# Shaping a minibinder against the flagellar assembly factor FliW

The target is the flagellar assembly factor FliW from a Hydrogenedentes bacterium. The site considered here consists mostly of loops, together with a short helical segment and several hydrophobic side chains carried on strands.

Target sequence: MKLQTTRFGEVEIDENQILLFVKPILGFQNYQKFILLPGPKDSPLWWLQSVEDGSLAFLLLEPLQVLQGYQVPFTPQDLHELQATSPQEISIYTLLVVPEDPTKIRTNLRAPIVINTKTRLAKQMVLDRTDYPVQWFLAQPQNEQPTDRQEV

Starting minibinder, 80 residues: QKQEKELDLDPKRKASAVLEKIGDGTYKVTLTVRDKDGDEKKKKTKTYTFTPNPNQKNNKFIFIIQDDDDVLGVFKFPRQ

Modelled complex:
Amino acid sequence: MKLQTTRFGEVEIDENQILLFVKPILGFQNYQKFILLPGPKDSPLWWLQSVEDGSLAFLLLEPLQVLQGYQVPFTPQDLHELQATSPQEISIYTLLVVPEDPTKIRTNLRAPIVINTKTRLAKQMVLDRTDYPVQWFLAQPQNEQPTDRQEV
Amino acid sequence: QKQEKELDLDPKRKASAVLEKIGDGTYKVTLTVRDKDGDEKKKKTKTYTFTPNPNQKNNKFIFIIQDDDDVLGVFKFPRQ
């Protein structure tokens, strides 16, 4: 099937690439079907593109590629909801915010997006029993501002 | 301790990043975007200084080159 997207133009997708969110992304309860598109080569970034609205996409980080010790404590119910036989079947992503100042790039460690790519089931979890923050800065800015702007 | 990386953004443009530890836990990152044909008039450079929170366990720094809605490239540097 063909999908028109704001960011990528026309994308031809295979129905077996479609992820079904058994629990929606917070604030986006009417969107259940997404595809995962790669970000720049060799980066920990992915785009979670809605197949129901071509203008809706989320930038995701693979937090385990940049964070030492990040863990999602899956319960048996979490595994059952994703039809996973073990936590190793589940891929973990976090929502990424990329502002103009690159030192203020941040990700939500408290509400990861988890995907079983075998079953194509996904959900956003909320890690209420952890101390993980909603805003975790990948580079902690001190007090500097950009001196120049990139021209387009 | 100075790390430098370069990548292609698209057929016409490339980017570079220089990450330098400048002391007392502080870093300077310099991001440059330019045309591959060497047009110095279109070269743009931005410099930022930051001090990572010592209680946060990043093992890499990530810097993104973005143009409006597009992520054009990503630099990753090991934290030293």

All structures and outcomes described here are computational predictions, and none has been tested by experiment. Each design applies one or more substitutions to the incumbent, meaning the best binder so far, and is compared with it. The first incumbent is the starting minibinder, which cannot be placed on FliW with confidence.

## Design 1: T49Y

T49Y performs about the same as the incumbent in silico. It replaces a small threonine on the binder's fourth strand with a large aromatic residue. Neither version has a reliable position on the target, so no contact can be assigned to either side chain, and T49 stays.

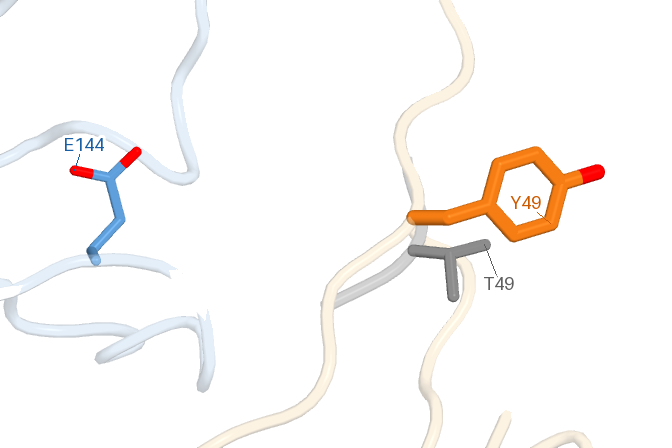
T49Y is shown with target E144, with the old side chain in gray, the new one in orange and the target in blue. These views use one predicted model apiece and draw its polar contacts as dashes; only those that persist from model to model count as bonds in the text.

## Design 2: K46A

With K46A, expected binding is essentially unchanged. Alanine removes a long, positively charged side chain from the same strand, but the binder's placement remains uncertain. The substitution is not carried forward.

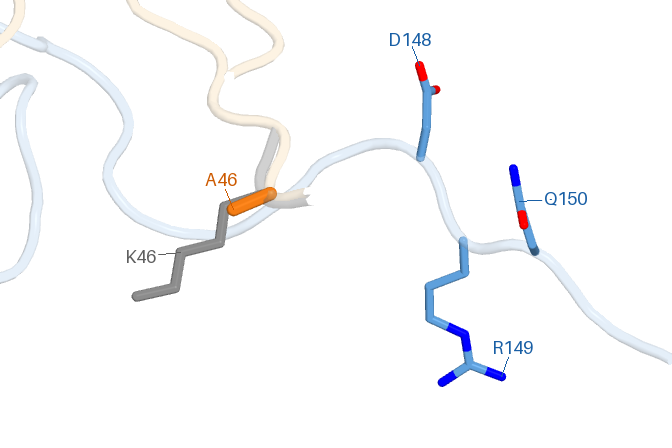
K46A is shown with target D148, R149 and Q150.

## Design 3: D67R

D67R is roughly level with the incumbent in silico. Reversing this charge on the binder's fifth strand still yields no dependable complex, and the starting sequence remains the incumbent.

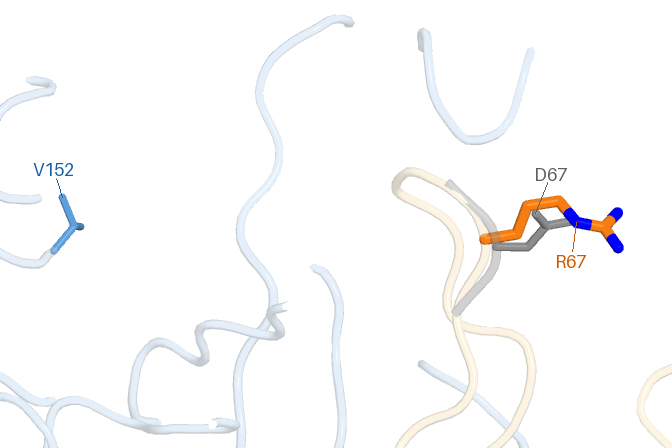
D67R is shown with target V152.

## Design 4: K46E/N58K

K46E/N58K outperforms the incumbent in silico. The binder now takes up a defined position, with its loop residue K58 resting against target Q68, while its E46 makes no consistent contact. Lysine's greater reach may help the loop meet the target, but the charge reversal at position 46 could also act indirectly, so neither substitution can take the credit alone. Both are carried forward.

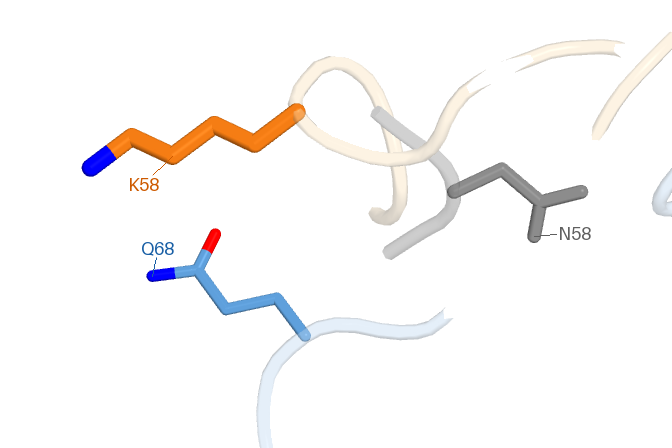
N58K is shown with target Q68, with the old binder superimposed on the new pose.

## Design 5: K58G/N59I/V74T

K58G/N59I/V74T is expected to be a weaker binder than the incumbent. Before the change, binder K58 touches target Q68, binder N59 lies against target L67 and hydrogen-bonds to the Q68 backbone, and binder V74 sits among target P40, S43 and L45. Afterward, the placement is uncertain. Glycine loosens the loop, isoleucine has no side-chain hydrogen-bonding group, and threonine brings a hydroxyl to a largely nonpolar patch. Any of these could contribute, and none is kept.

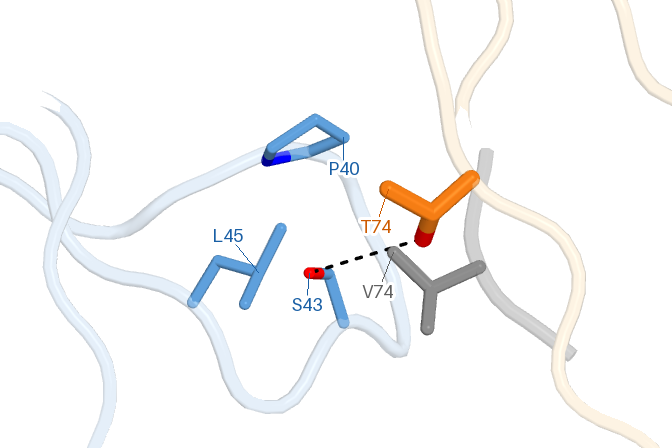
V74T is shown with target P40, S43 and L45.

## Design 6: I64Q

I64Q underperforms by a wide margin in silico. On the binder's fifth strand, I64 nestles against target L45, V98 and I105, all hydrophobic. With glutamine, no reliable complex emerges. Burying an amide among side chains that cannot replace its hydrogen bonds to water is the likely cost, and I64 is retained.

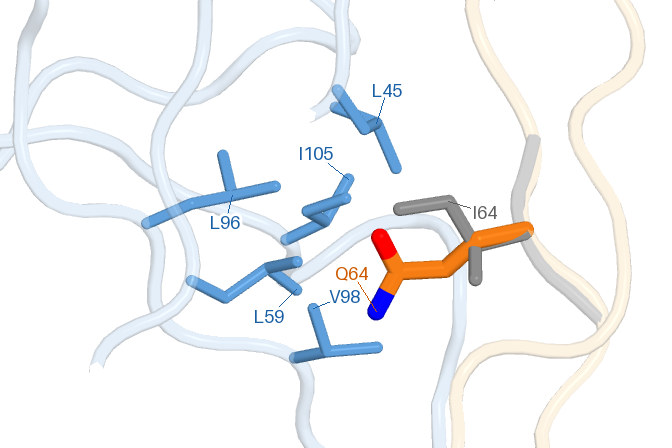
I64Q is superimposed on the earlier pose, with target L45, L59, L96, V98 and I105.

## Design 7: P52M

Weaker binding is expected from P52M. The binder's loop proline contacts target Q140, whereas the methionine variant has no well-defined position. Proline restricts the backbone, so it may hold this loop in a shape that a flexible methionine cannot maintain. P52 stays.

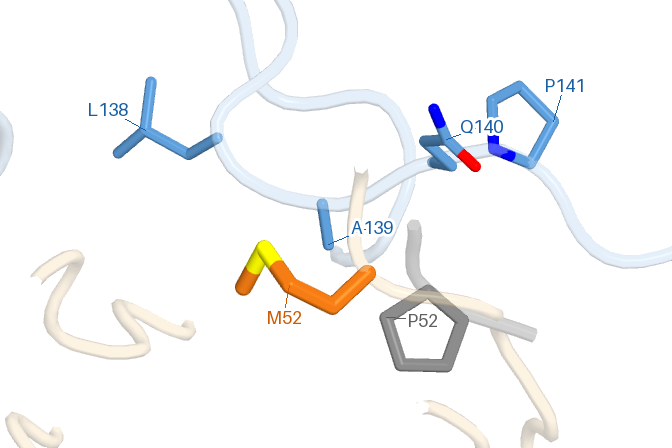
P52M is shown with target L138, A139, Q140 and P141.

## Design 8: K58Q

K58Q greatly outperforms the incumbent in silico. Where lysine touched target Q68, glutamine lies against target W136 and hydrogen-bonds to the backbone of target L138.

The whole binder shifts as well. Its Q56 reaches target W136, and its K57 and N59 form main-chain hydrogen bonds with target Q68 and V66, respectively. In exchange, binder L31, Y48 and F50 give up their respective contacts with target P102, D101 and T103. A neutral amide can both donate and accept hydrogen bonds, and here it plausibly helps seat the loop between two stretches of the target. Q58 joins the incumbent.

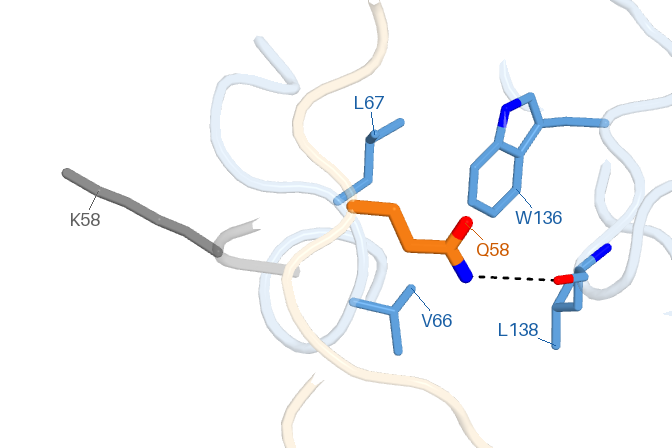
K58Q is shown with target V66, L67, W136 and L138, with the old binder superimposed on the new pose.

## Design 9: N59M/K60Q/I62F

N59M/K60Q/I62F is expected to be a much weaker binder. M59 loses the main-chain hydrogen bond to target V66, and Q60 trades packing against that valine for a hydrogen bond to the target Q65 backbone. F62 keeps isoleucine's contacts with target P44 and L138 and adds L45, L61 and V66.

However, the binder moves: its Q56 and Q58 leave target W136, and its K57 loses the bond to target Q68. The added packing may come at the expense of the loop's fit, although no single substitution can be blamed. The incumbent stands.

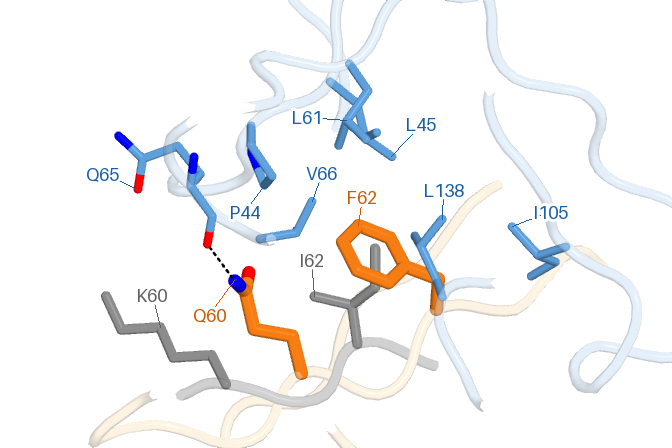
I62F and K60Q are shown with target P44, L45, L61, Q65, V66 and L138, with the old binder superimposed on the new pose.

## Design 10: D69W

In silico, D69W underperforms severely. Binder D69 hydrogen-bonds through its backbone to target R7, and the tryptophan variant cannot be placed reliably. Tryptophan has the same backbone groups, so the cause may be its bulk in this loop or the loss of a negative charge near the arginine. D69 is retained.

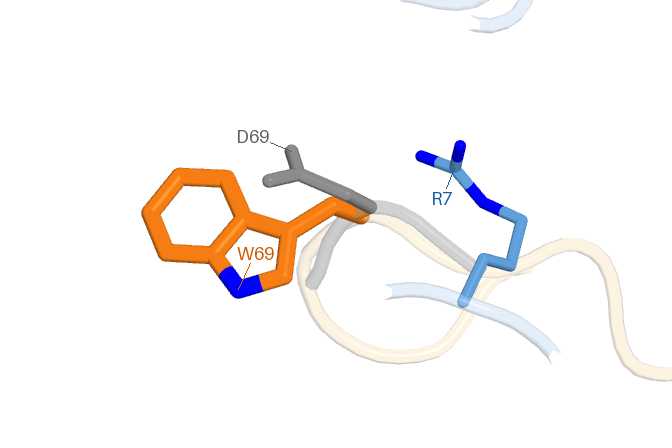
D69W is superimposed on the earlier pose, with target R7.

## Design 11: F50L

F50L is expected to bind far more weakly than the incumbent. The phenylalanine on the binder's fourth strand rests on target A139, and with leucine the complex becomes uncertain. Both residues are hydrophobic, which suggests that the ring's flat shape or longer reach matters. F50 stays.

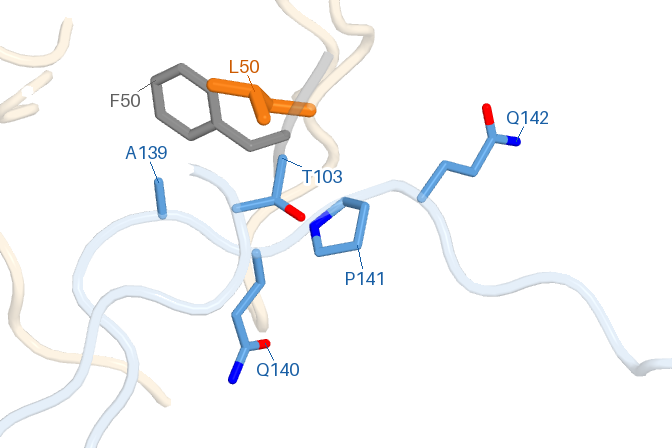
F50L is shown with target T103, A139, Q140, P141 and Q142.

## Design 12: N59K

N59K is expected to be a stronger binder. Lysine preserves the main-chain hydrogen bond with target V66, adds a hydrogen bond to the target L64 backbone, and lies along target Q65, V66 and L67. Its structure seems suited to this helix end, offering methylene groups for packing and an amino group for an exposed carbonyl.

Nearby, binder N53 gains a hydrogen bond to the target F137 backbone, while binder Q56 bonds to the target Q68 backbone and reaches target L109. K59 is carried forward.

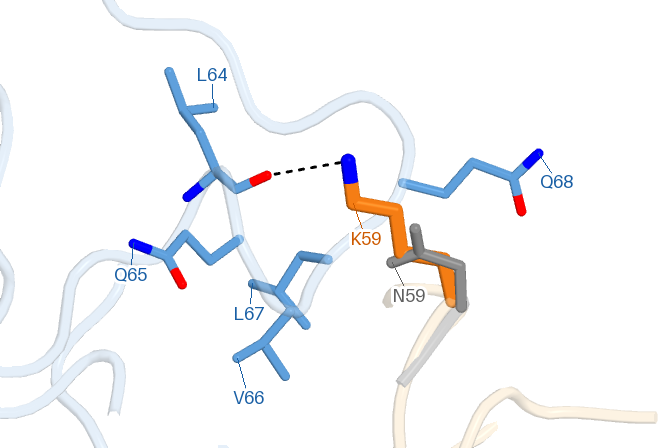
N59K is shown with target L64, Q65, V66, L67 and Q68.

## Design 13: D24E/Q56E/K60L

D24E/Q56E/K60L greatly underperforms the incumbent in silico. Binder position 24 has no lasting contact in either form. E56 touches and hydrogen-bonds to target W136 but lacks glutamine's contacts with target L67, Q68 and L109. L60 packs against target Q65 and V66 without the earlier main-chain bond to V66.

Elsewhere, binder F50 gains target P141, but binder E46 parts from target P102, and binder N53 from target W136 and F137. A charge at position 56 may be poorly tolerated beside the target's leucines, though its effect is not isolated. The set is discarded.

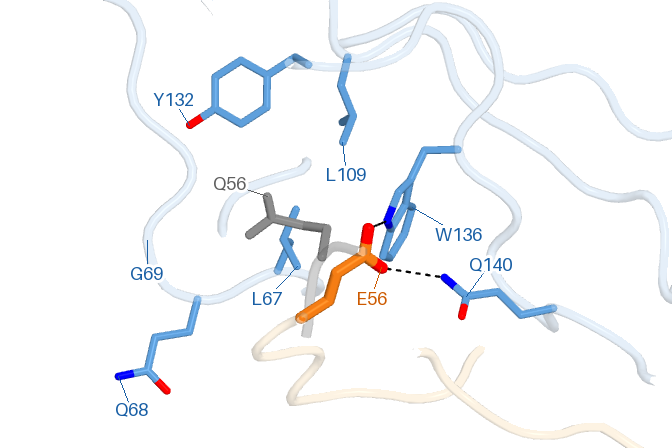
Q56E is shown with target L67, Q68, L109, Y132 and W136.

## Design 14: Q56N/V71P

Much weaker binding is expected from Q56N/V71P. In the incumbent, Q56 reaches target L67, L109, W136 and the Q68 backbone, while V71 meets target P40. The variant has no dependable placement. Asparagine may be too short to span the same partners, and proline, which lacks a backbone NH, may distort the binder's sixth strand. Neither is kept.

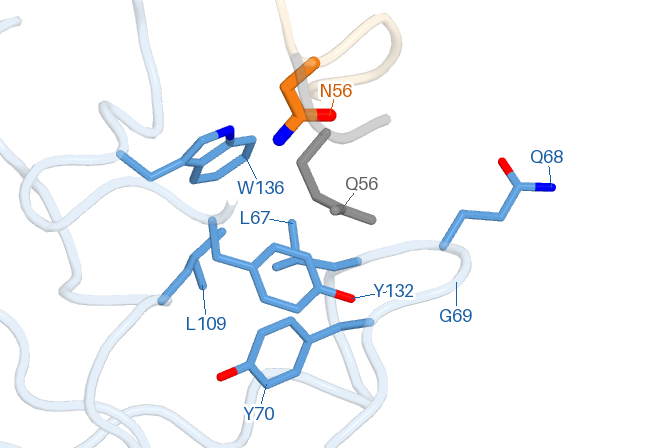
Q56N is superimposed on the earlier pose, with target L67, Q68, L109, Y132 and W136.

## Design 15: V71S

V71S underperforms heavily in silico. Replacing the valine that touches target P40 is enough to leave the binder's position unresolved. Valine offers nonpolar surface and favors strand conformations, and serine probably serves less well in both roles. A need for a regular strand would also fit the preceding proline result. V71 stays.

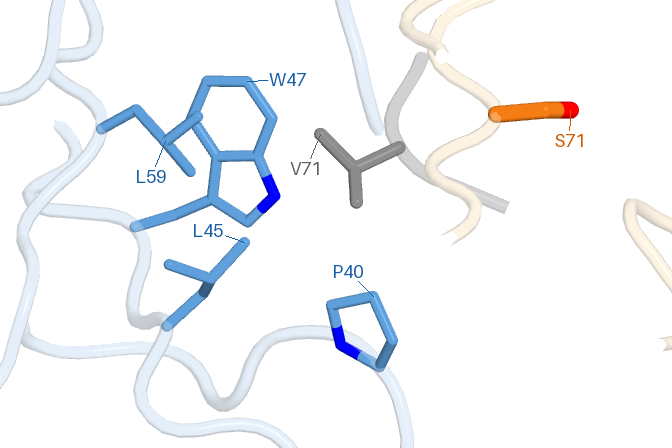
V71S is shown with target P40, L45, W47 and L59.

## Design 16: T26L

T26L is expected to be a far weaker binder. Threonine on the binder's third strand only grazes target Q142, whereas leucine packs against it. Binder T49 and T51 also gain hydrogen bonds to that glutamine, and binder Q66 meets target V98, while binder E46 loses target P102. These contacts, mostly gains, do not explain the result. T26 is retained.

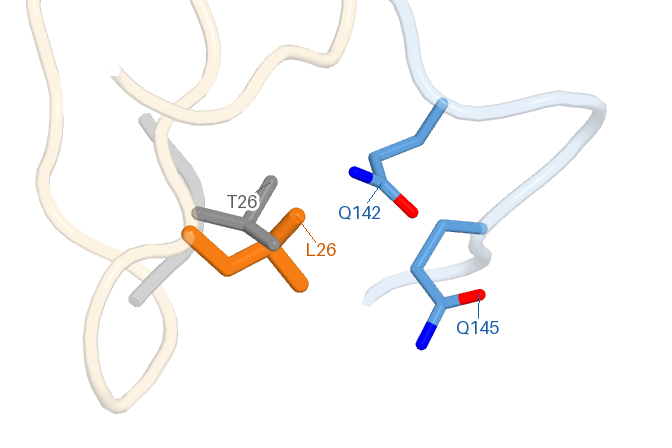
T26L is shown with target Q142 and Q145.

## Design 17: F50M/K60R/L72A

F50M/K60R/L72A underperforms by a large margin in silico. M50 still touches target A139, R60 exchanges the main-chain bond with target V66 for a hydrogen bond to the target Q65 backbone, and A72 loses a marginal contact with target P40.

Binder L31 and Q66 gain contacts with target P102 and V98, respectively, but binder E46, N53 and Q56 lose theirs with target P102, F137 and L109. Removing the ring at position 50 may hurt, as F50L suggests, but the other substitutions could contribute. The incumbent is unchanged.

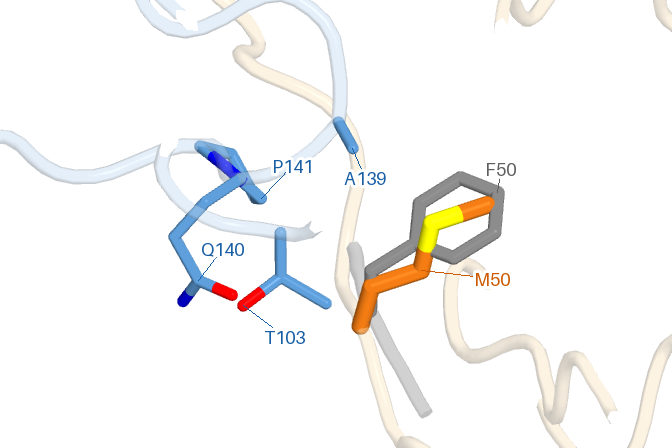
F50M is shown with target T103, A139, Q140 and P141.

## Design 18: K12D/F50Y/K60L

K12D/F50Y/K60L outperforms the incumbent in silico. Binder position 12 makes no persistent contact before or after. Y50 keeps a ring against target A139, adds packing with target L138, and hydrogen-bonds to that leucine's backbone. L60 lies against target Q65 and V66, this time preserving the main-chain bond.

Binder T51 gains packing with target Q140, and binder N53 gains packing with target F137 and a main-chain bond with L138. Binder Q56 loses its bond to target Q68, and binder K59 and I62 lose packing with target V66 and P44, respectively.

Tyrosine's hydroxyl is a plausible source of the gain, but F50Y is not tested alone. K60L also appears in the much weaker-predicted Design 13, so its own effect is unclear. All three substitutions are carried forward.

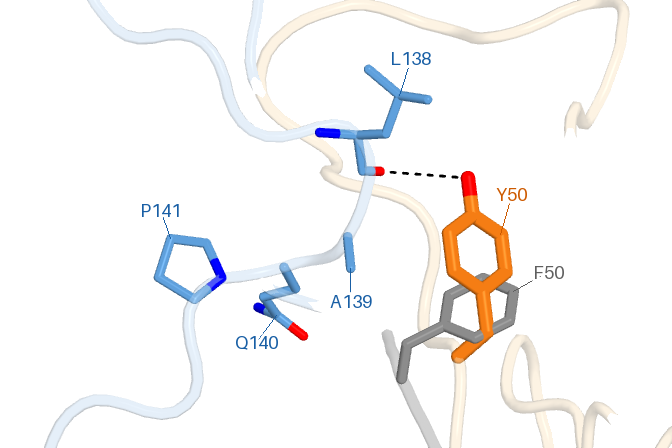
F50Y is shown with target L138, A139, Q140 and P141.

## Design 19: Y48L/L60H

Y48L/L60H is expected to bind much more weakly. In the incumbent, Y48 rests on target P102 and L60 on target Q65 and V66, whereas the variant has no trustworthy placement. Aromatic rings often stack well on proline, an interaction leucine cannot reproduce, and histidine may fit poorly against the target helix. The two effects cannot be separated, and neither substitution is kept.

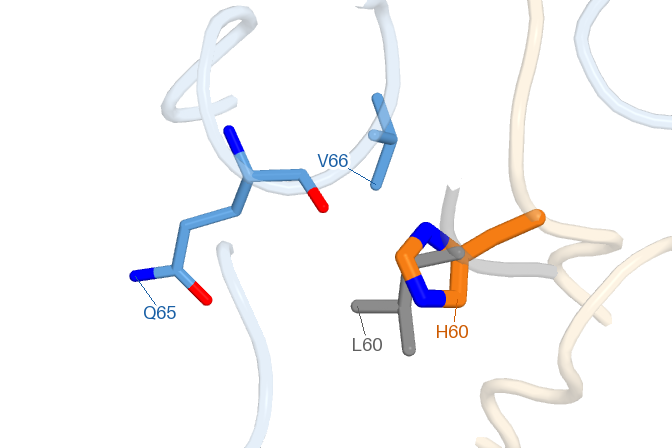
L60H is shown with target Q65 and V66.

## The resulting binder

Design 18 is the best overall and far outperforms the starting minibinder in silico. It carries K12D/K46E/F50Y/N58Q/N59K/K60L.

Final sequence: QKQEKELDLDPDRKASAVLEKIGDGTYKVTLTVRDKDGDEKKKKTETYTYTPNPNQKQKLFIFIIQDDDDVLGVFKFPRQ

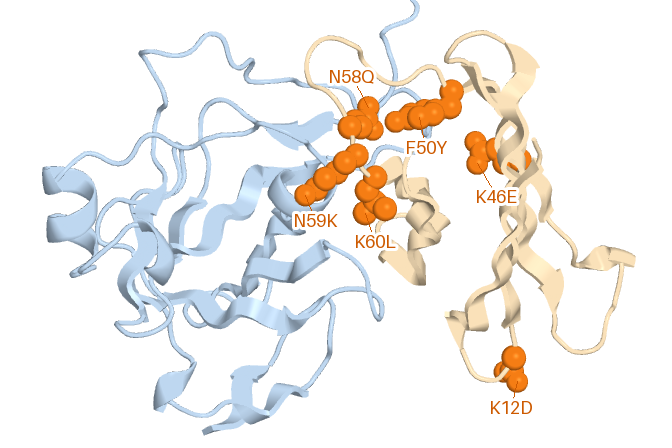
The final complex is shown with the target in pale blue, the binder in pale orange and the side chains that differ from the start as orange spheres.

## What FliW wants from a binder

The predictions favor a binder that hydrogen-bonds to the backbone of two target stretches, L64 to Q68 and F137 to Q140. The clearest evidence supports glutamine's amide at binder position 58 and lysine's long side chain at 59, since each improves predicted binding on its own. Binder T51, N53, K57 and L60 extend this network, and neutral Q56 fits among target L67, L109, Y132 and W136.

Around that loop, the predictions favor nonpolar packing: binder I64 against target V98 and I105, and binder V71 against target P40. Binder L60, I62 and V74 add similar contacts, although their separate contributions are untested. Binder position 50 appears to need an aromatic ring, with tyrosine also reaching the target backbone, and a ring at 48 may suit target P102. Near target R7, the modelled interface is acidic, with binder D69 bonding through its backbone and D70 forming a salt bridge.

The predictions argue against polar replacements at binder positions 64 and 71, losing the ring at 50, replacing the proline at 52, and placing a bulky aromatic at 69. They also caution against judging by added contacts alone, since T26L and N59M/K60Q/I62F both make new ones and are expected to bind far more weakly.